# Side-chain swaps in a minibinder against a CopG family regulator

The site on the CopG family transcriptional regulator from Metallosphaera poses a mixed chemical problem. A binder must cover hydrophobic side chains on strands and a helix while also accommodating exposed backbone groups and positively charged residues.

Target sequence: MKVVSFKVEKVTAERAWNIIRRDKGRLSNAIRERVERIIKYDMPLVPTSREGKHVIVTVKIPEELFQQIQKFIKERGVTQSELFRSALYLFIEDNKTKLDEINSLSLP

Starting 65-residue minibinder: SEDEELLAEAREMVEEFFSPDEQEYVLRKVRREIDEYRRNNGGGDEDDAFDVFSMAMFEVSAELS

Co-folded model of the target and the binder:
């Protein structure tokens, strides 16, 4: 396993951890799955806001995936942090869509 | 030990993200959080200890930012 840290907006990190605690999940698994999806489908990366406080998010990644990540970021001319932040944003977006679907079905 | 391995990883990351004045404080806080978790939860497993470590790094970065 390879330990990776990246900076992200404090509010974004708090939302991600809240989802993890609610669902009793593991943040490393959530990020790994989204990194794999981004690489597999060549998904666009999301720009980071420069406003507000930034904090550290830390995950562990299989070494084989880490090598695939190094190849991906080199070929695309992007940074490792851009990839991991985009994976975190995608994780949050996936949870919003699921919550919206549940709430829509429950409308009075 | 697994905790010593986590703290070795913490030292490498702390050198990247924190000033020299902050580094010992960060490492002490991370160790304290892991030790408190293990005391309160009957040891836990390796993945749970990593999650505590990861949360501690998040919390201390928020405190010092």
């Amino acid at each position: 396993m390879k330990v990776v840290s990246f900076k992200v907006e404090k509010v974004t990190a708090e939302r991600a951890w809240n989802i993890i605690r609610r669902d009793k999940g593991r943040l490393s698994n959530a990020i790994r799955e989204r990194v794999e999806r981004i690489i597999k489908y060549d998904m666009p990366l999301v720009p980071t806001s420069r406003e507000g406080k930034h904090v550290i998010v830390t995950v562990k990644i299989p070494e084989e995936l880490f090598q695939q990540i190094q190849k991906f970021i080199k070929e695309r001319g992007v940074t490792q942090s851009e990839l991991f932040r985009s994976a975190l944003y995608l994780f949050i977006e996936d949870n919003k869509t699921k919550l919206d679907e549940i709430n829509s079905l429950s409308l009075p | 030990s697994e905790d010593e391995e986590l703290l070795a990883e913490a030292r490498e990351m702390v050198e990247e993200f924190f000033s020299p004045d902050e580094q010992e404080y960060v490492l002490r806080k991370v160790r304290r959080e892991i030790d408190e978790y293990r005391r309160n939860n009957g040891g836990g497993d390796e993945d749970d200890a990593f999650d505590v470590f990861s949360m501690a790094m998040f919390e201390v970065s928020a405190e010092l930012s």

All structures here are computer models, and every effect on binding is predicted from them rather than measured.

Initially, binder helix 1 lies against the target's strands, while helix 3 spans those strands, the helical Trp17 and the loop residue Arg26. Each mutant is made from the best design so far, the incumbent, and compared with it.

## 1. F18M, F50Y and F58W

These swaps are flagged for a large predicted loss of affinity. In the incumbent, Phe18 covers target Ile56, Phe50 rests on the strands, and Phe58 lies between the target's helix and Val55. The mutant cannot be placed reliably, so the effect of enlarging the rings is unresolved.

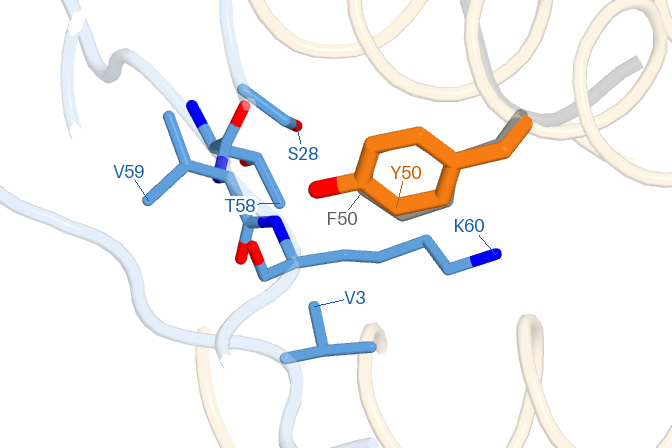
F50Y, with the old side chain gray, the new one orange, and target Val3, Ser28, Thr58, Val59 and Lys60 blue. Here and below, any dashes link polar atoms that lie close in one sampled model; the text counts only contacts that most of the models share.

## 2. F58K and S61A

This pair is predicted to bind far more loosely than the incumbent. No dependable pose emerges, but lysine puts charge where Phe58 meets target Ala13, Glu14, Trp17 and Val55. Alanine also lacks the hydroxyl through which Ser61 bonds to the target's Ile56 backbone.

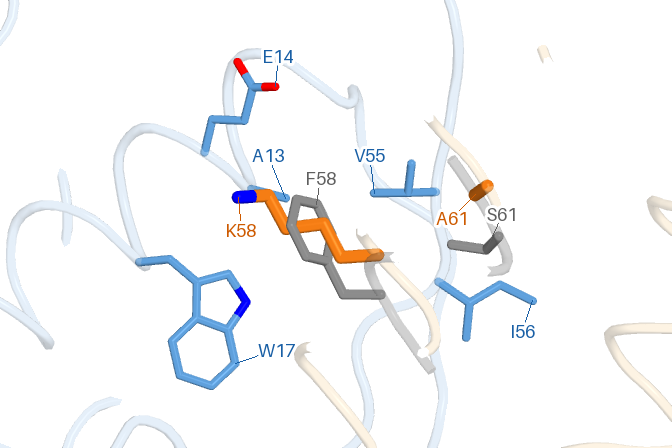
F58K and S61A beside target Ala13, Glu14, Trp17, Val55 and Ile56.

## 3. D3L and M55Y

The binder bearing D3L and M55Y is expected to hold the target better, and becomes the incumbent. On helix 3, Tyr55 keeps methionine's contact with target Trp17 and adds packing and a hydrogen bond to Arg21. A ring tipped with a hydroxyl suits these aromatic and polar neighbours. It is the likelier source of the gain, since binder position 3 makes no lasting contact.

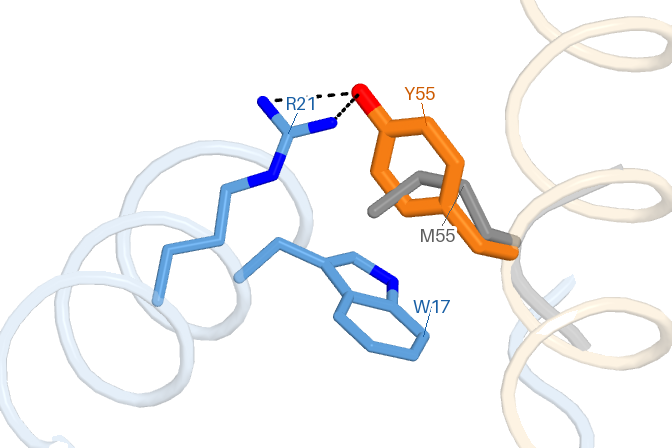
M55Y beside target Trp17 and Arg21.

## 4. F17H, N41H and S65N

This mutant shows reduced binding in the model. On helix 1, His17 hydrogen-bonds to target Ser5 and still touches Ile56, but gives up phenylalanine's packing on Ser5 and Lys7. The binder's terminal Asn65 adds a bond to the target's His54 backbone, and position 41 stays out of the interface. The new bonds may not repay the lost packing.

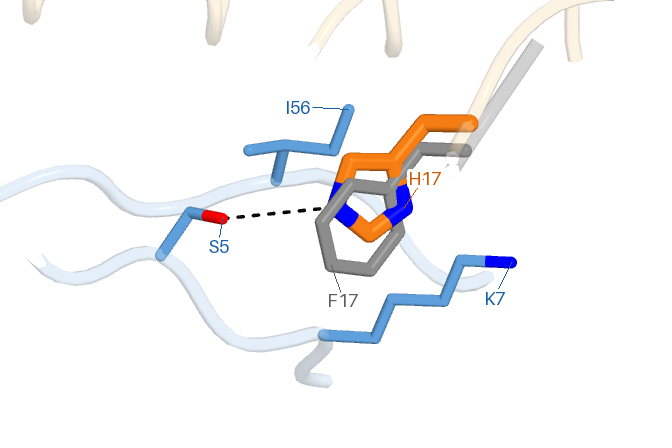
F17H beside target Ser5, Lys7 and Ile56.

## 5. Y55P and S65Y

The computed outcome is a much looser binder. Pro55 still touches target Trp17 but loses Arg21, and the salt bridge from binder Asp48 to target Arg26 disappears. Binder residue 65 shifts from target Lys53 to Lys7 and Ile56. Proline, lacking a backbone hydrogen-bond donor, plausibly distorts helix 3.

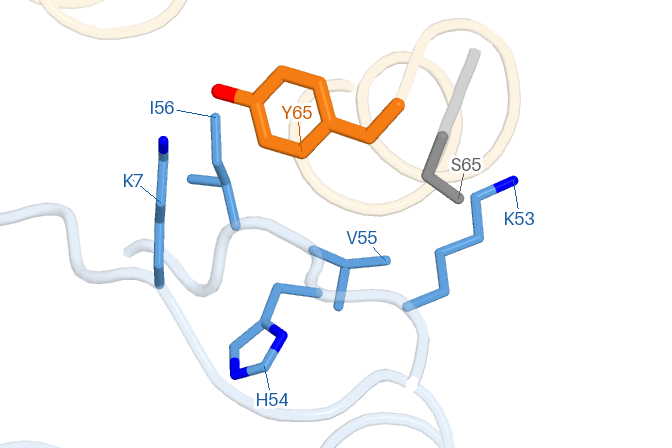
S65Y beside target Lys7, Lys53 and Ile56.

## 6. F17Y, F50I and F58M

The prediction flags a steep drop in affinity. Tyr17 keeps the old contacts, but Ile50 loses target Val3 and Thr58, and Met58 loses target Glu14. Reduced coverage by helix 3 probably outweighs gains elsewhere, including a salt bridge from binder Glu2 to target Lys60.

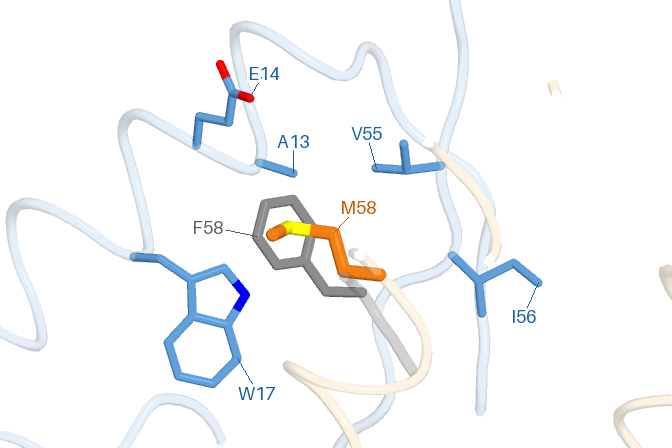
F58M beside target Ala13, Glu14, Trp17 and Val55.

## 7. D51Y and M57H

Binding is predicted to be much weaker than the incumbent's. Tyrosine removes the charge that pairs Asp51 with target Arg26, while histidine replaces a methionine that only grazes target Ile56 and Thr58. The lost salt bridge is a reasonable suspect, though there is no trustworthy pose to inspect.

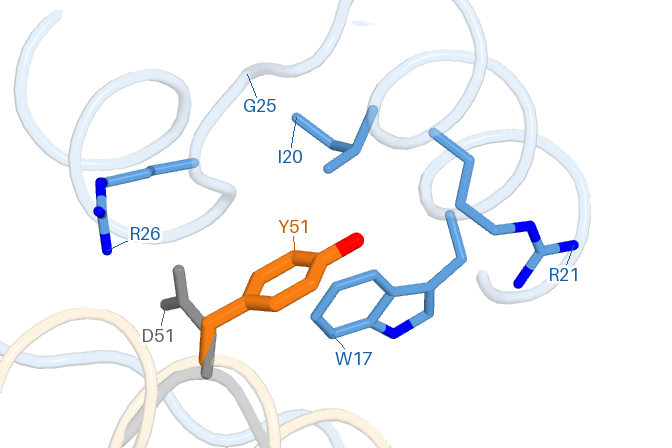
D51Y beside target Trp17, Arg21 and Arg26.

## 8. F17A and Y55R

With these swaps, the modelled binder holds the target less well. Ala17 reaches target Ile56 but no longer Ser5 or Lys7. Arg55 stays on target Trp17, yet exchanges tyrosine's hydrogen bond to Arg21 for a nearby like charge. Both lost packing and repulsion may contribute.

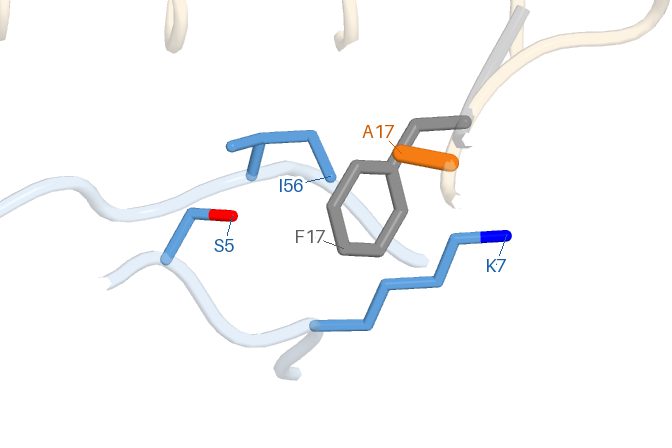
F17A beside target Ser5, Lys7 and Ile56.

## 9. M13Y and D47N

This mutant shows lower predicted affinity. On helix 1, Tyr13 bonds to the target's Val3 backbone and picks up Val4 and Ser5, but leaves Thr58. Asn47 bonds to target Arg26 through backbone, while the salt bridge to Lys60 becomes a neutral hydrogen bond, a possible source of the loss.

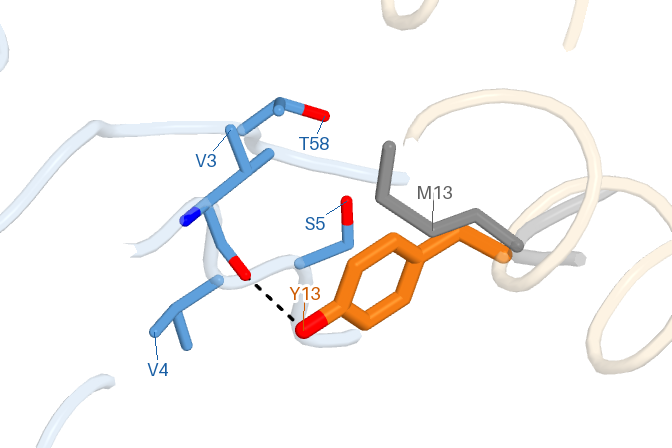
M13Y beside target Val3, Val4, Ser5 and Thr58.

## 10. F18H, Y55I and A62Q

The expected outcome is far looser binding. The incumbent's Phe18, Tyr55 and Ala62 rest on target Ile56, the Trp17/Arg21 pair and Lys10, respectively. The swaps add polarity at 18 and 62 and remove the ring at 55, but an uncertain pose leaves the cause open.

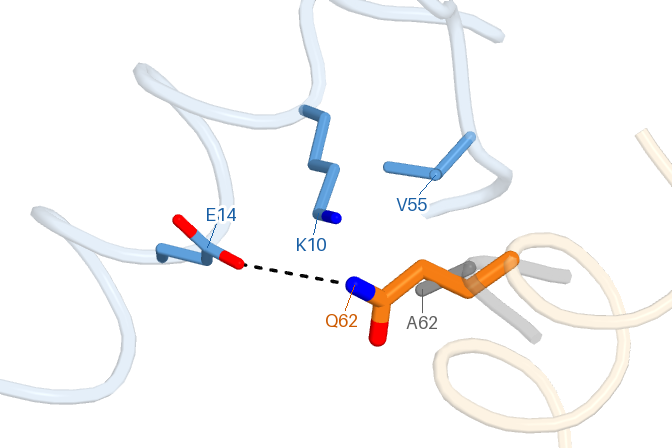
A62Q beside target Lys10, Glu14 and Val55.

## 11. Y55E and S61Q

This pair is flagged for a major computed affinity loss, and the mutant finds no reliable placement. Glutamate could in principle pair with target Arg21, but offers Trp17 no ring. Glutamine may be too long to reproduce Ser61's bond to the target's Ile56 backbone.

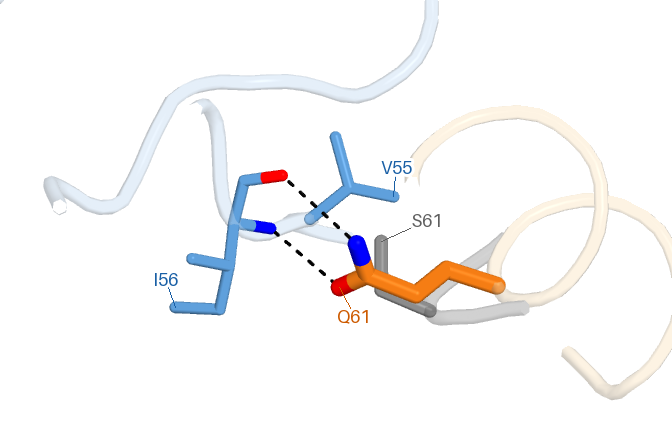
S61Q beside target Val55 and Ile56.

## 12. M13L, F50Y and F53M

The model puts binding far below the incumbent's. Leu13 loses target Thr58, and Tyr50 keeps target Val3 and Lys60 but loses Thr58 and Val59. Binder position 53 is marginal before and after. The added hydroxyl may prevent the ring at 50 from seating on the strands.

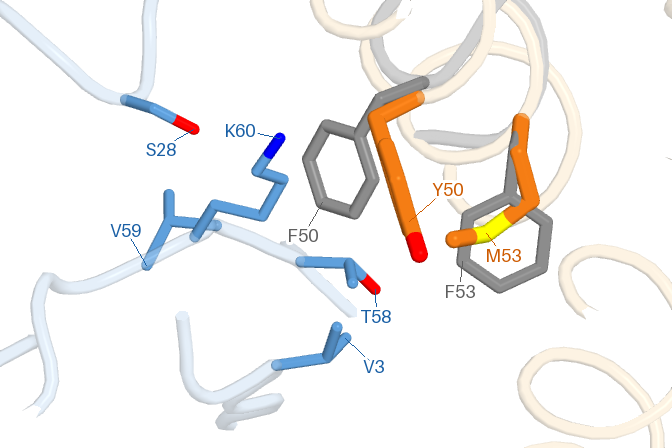
F50Y and F53M beside target Val3, Thr58, Val59 and Lys60.

## 13. F17I, F50M and M57I

The binder carrying these swaps is predicted to hold on much less well. Ile17 retains only target Ile56, which Ile57 now also contacts, and Met50 keeps all of phenylalanine's partners. The contacts do not readily explain so large a loss.

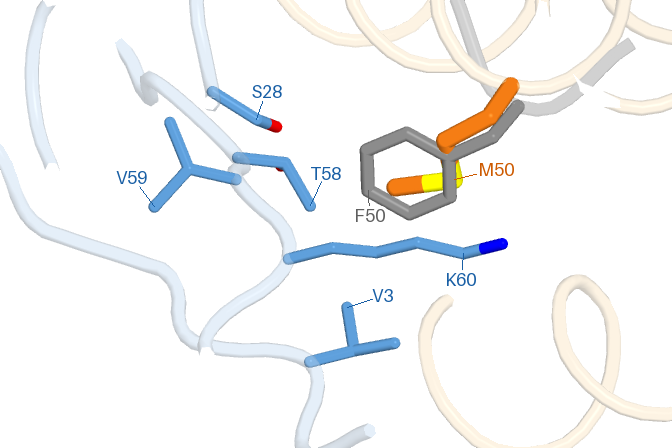
F50M beside target Val3, Thr58, Val59 and Lys60.

## 14. M13V, F17H and S54A

This mutant shows improved predicted binding and becomes the incumbent. The shorter Val13 only brushes the strands. His17 both packs against and hydrogen-bonds to target Ser5 while keeping Ile56, and binder Glu16 gains a bond to Ser5. Ala54 stays against target Trp17 and Thr58 but loses serine's bond to the Thr58 backbone.

Because F17H also appears in the unfavourable mutant 4, its companions seem to matter. Valine may leave room for polar groups around target Ser5, although no swap is isolated.

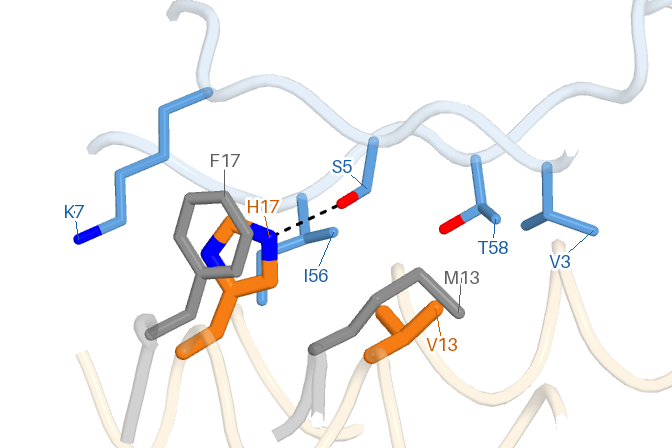
F17H and M13V beside target Val3, Ser5, Lys7, Ile56 and Thr58.

## 15. D47T, F58Y and S65Q

The computed result is a far weaker binder. Thr47 loses the salt bridge to target Lys60 and the backbone hydrogen bond with Arg26. Tyr58 keeps phenylalanine's partners and Gln65 settles on target Lys53, while binder Ala62 leaves target Lys10. The losses at 47 offer the most visible explanation.

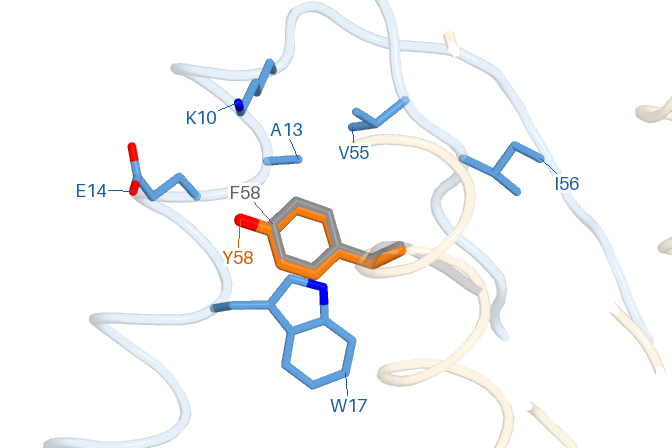
F58Y beside target Lys10, Ala13, Glu14, Trp17 and Val55.

## 16. E9Q and S65N

These swaps are flagged for a predicted loss of affinity. Gln9 adds a bond to the target backbone at Val3, and Asn65 adds bonds with target Lys53 and His54. However, target Ser5 loses its bond from binder Glu16 and its packing with His17, and binder Ala62 leaves target Lys10. The new bonds may come at the expense of the existing fit.

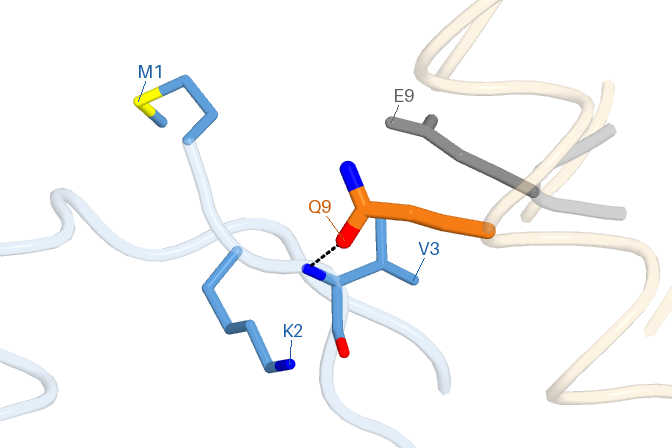
E9Q beside target Met1, Lys2 and Val3.

## 17. H17Q, A54M and F58I

This mutant is modelled as binding far more loosely. Gln17 keeps a hydrogen bond to target Ser5, though binder Glu16 loses its own. Met54 moves from target Trp17 and Thr58 to Leu27 and Val59, and Ile58 touches only target Val57. The pattern suggests that helix 3 slips off the target's helix.

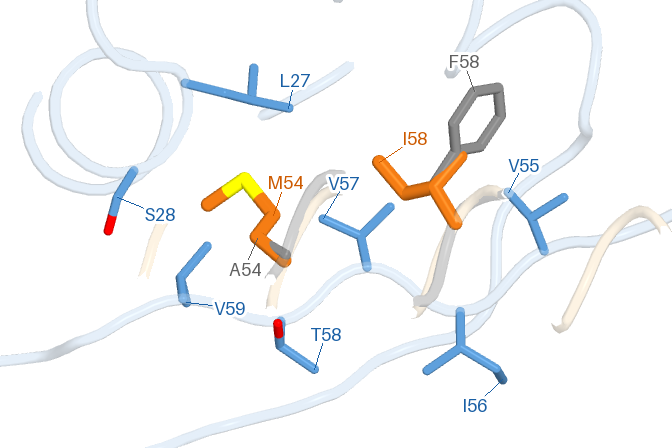
F58I and A54M beside target Leu27, Val55, Val57 and Val59.

## The resulting design

Mutant 14 is the best overall. It carries D3L, M13V, F17H, S54A and M55Y, and is predicted to bind far better than the starting design.

Final sequence: SELEELLAEAREVVEEHFSPDEQEYVLRKVRREIDEYRRNNGGGDEDDAFDVFAYAMFEVSAELS

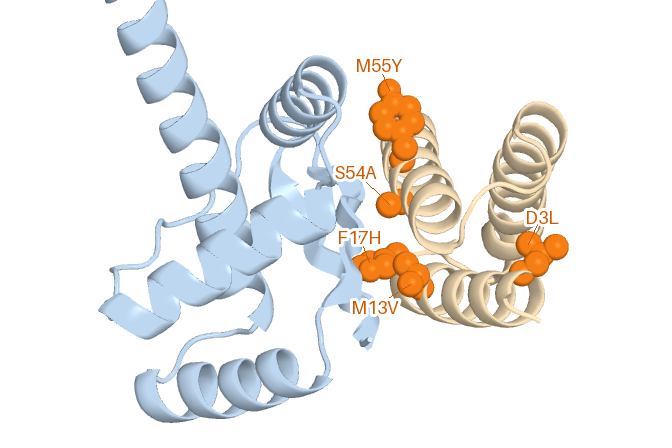
The final complex, with the target pale blue, the binder pale orange and side chains that differ from the start as orange spheres.

## What the target favors

Every mutant combines swaps, so preferences at single positions are inferences. The predictions favor phenylalanine at binder positions 50 and 58, covering the target's strands and helix; every mutant replacing either fares far worse. Beside target Trp17, they favor a small residue at 54 and tyrosine at 55, although the tyrosine's Arg21 contact is absent from the final model.

Around this core, they favor binder Asp47, Asp48 and Asp51 facing target Lys60 and Arg26, with binder Ser61 bonding to the target backbone and Phe18 covering target Ile56. On helix 1, Val13 with His17 is favored alongside Ala54, with binder Glu16 and His17 engaging target Ser5.

The predictions argue against proline or positive charge at binder position 55, removing the acids at 47 and 51, and adding peripheral hydrogen bonds at the cost of established packing.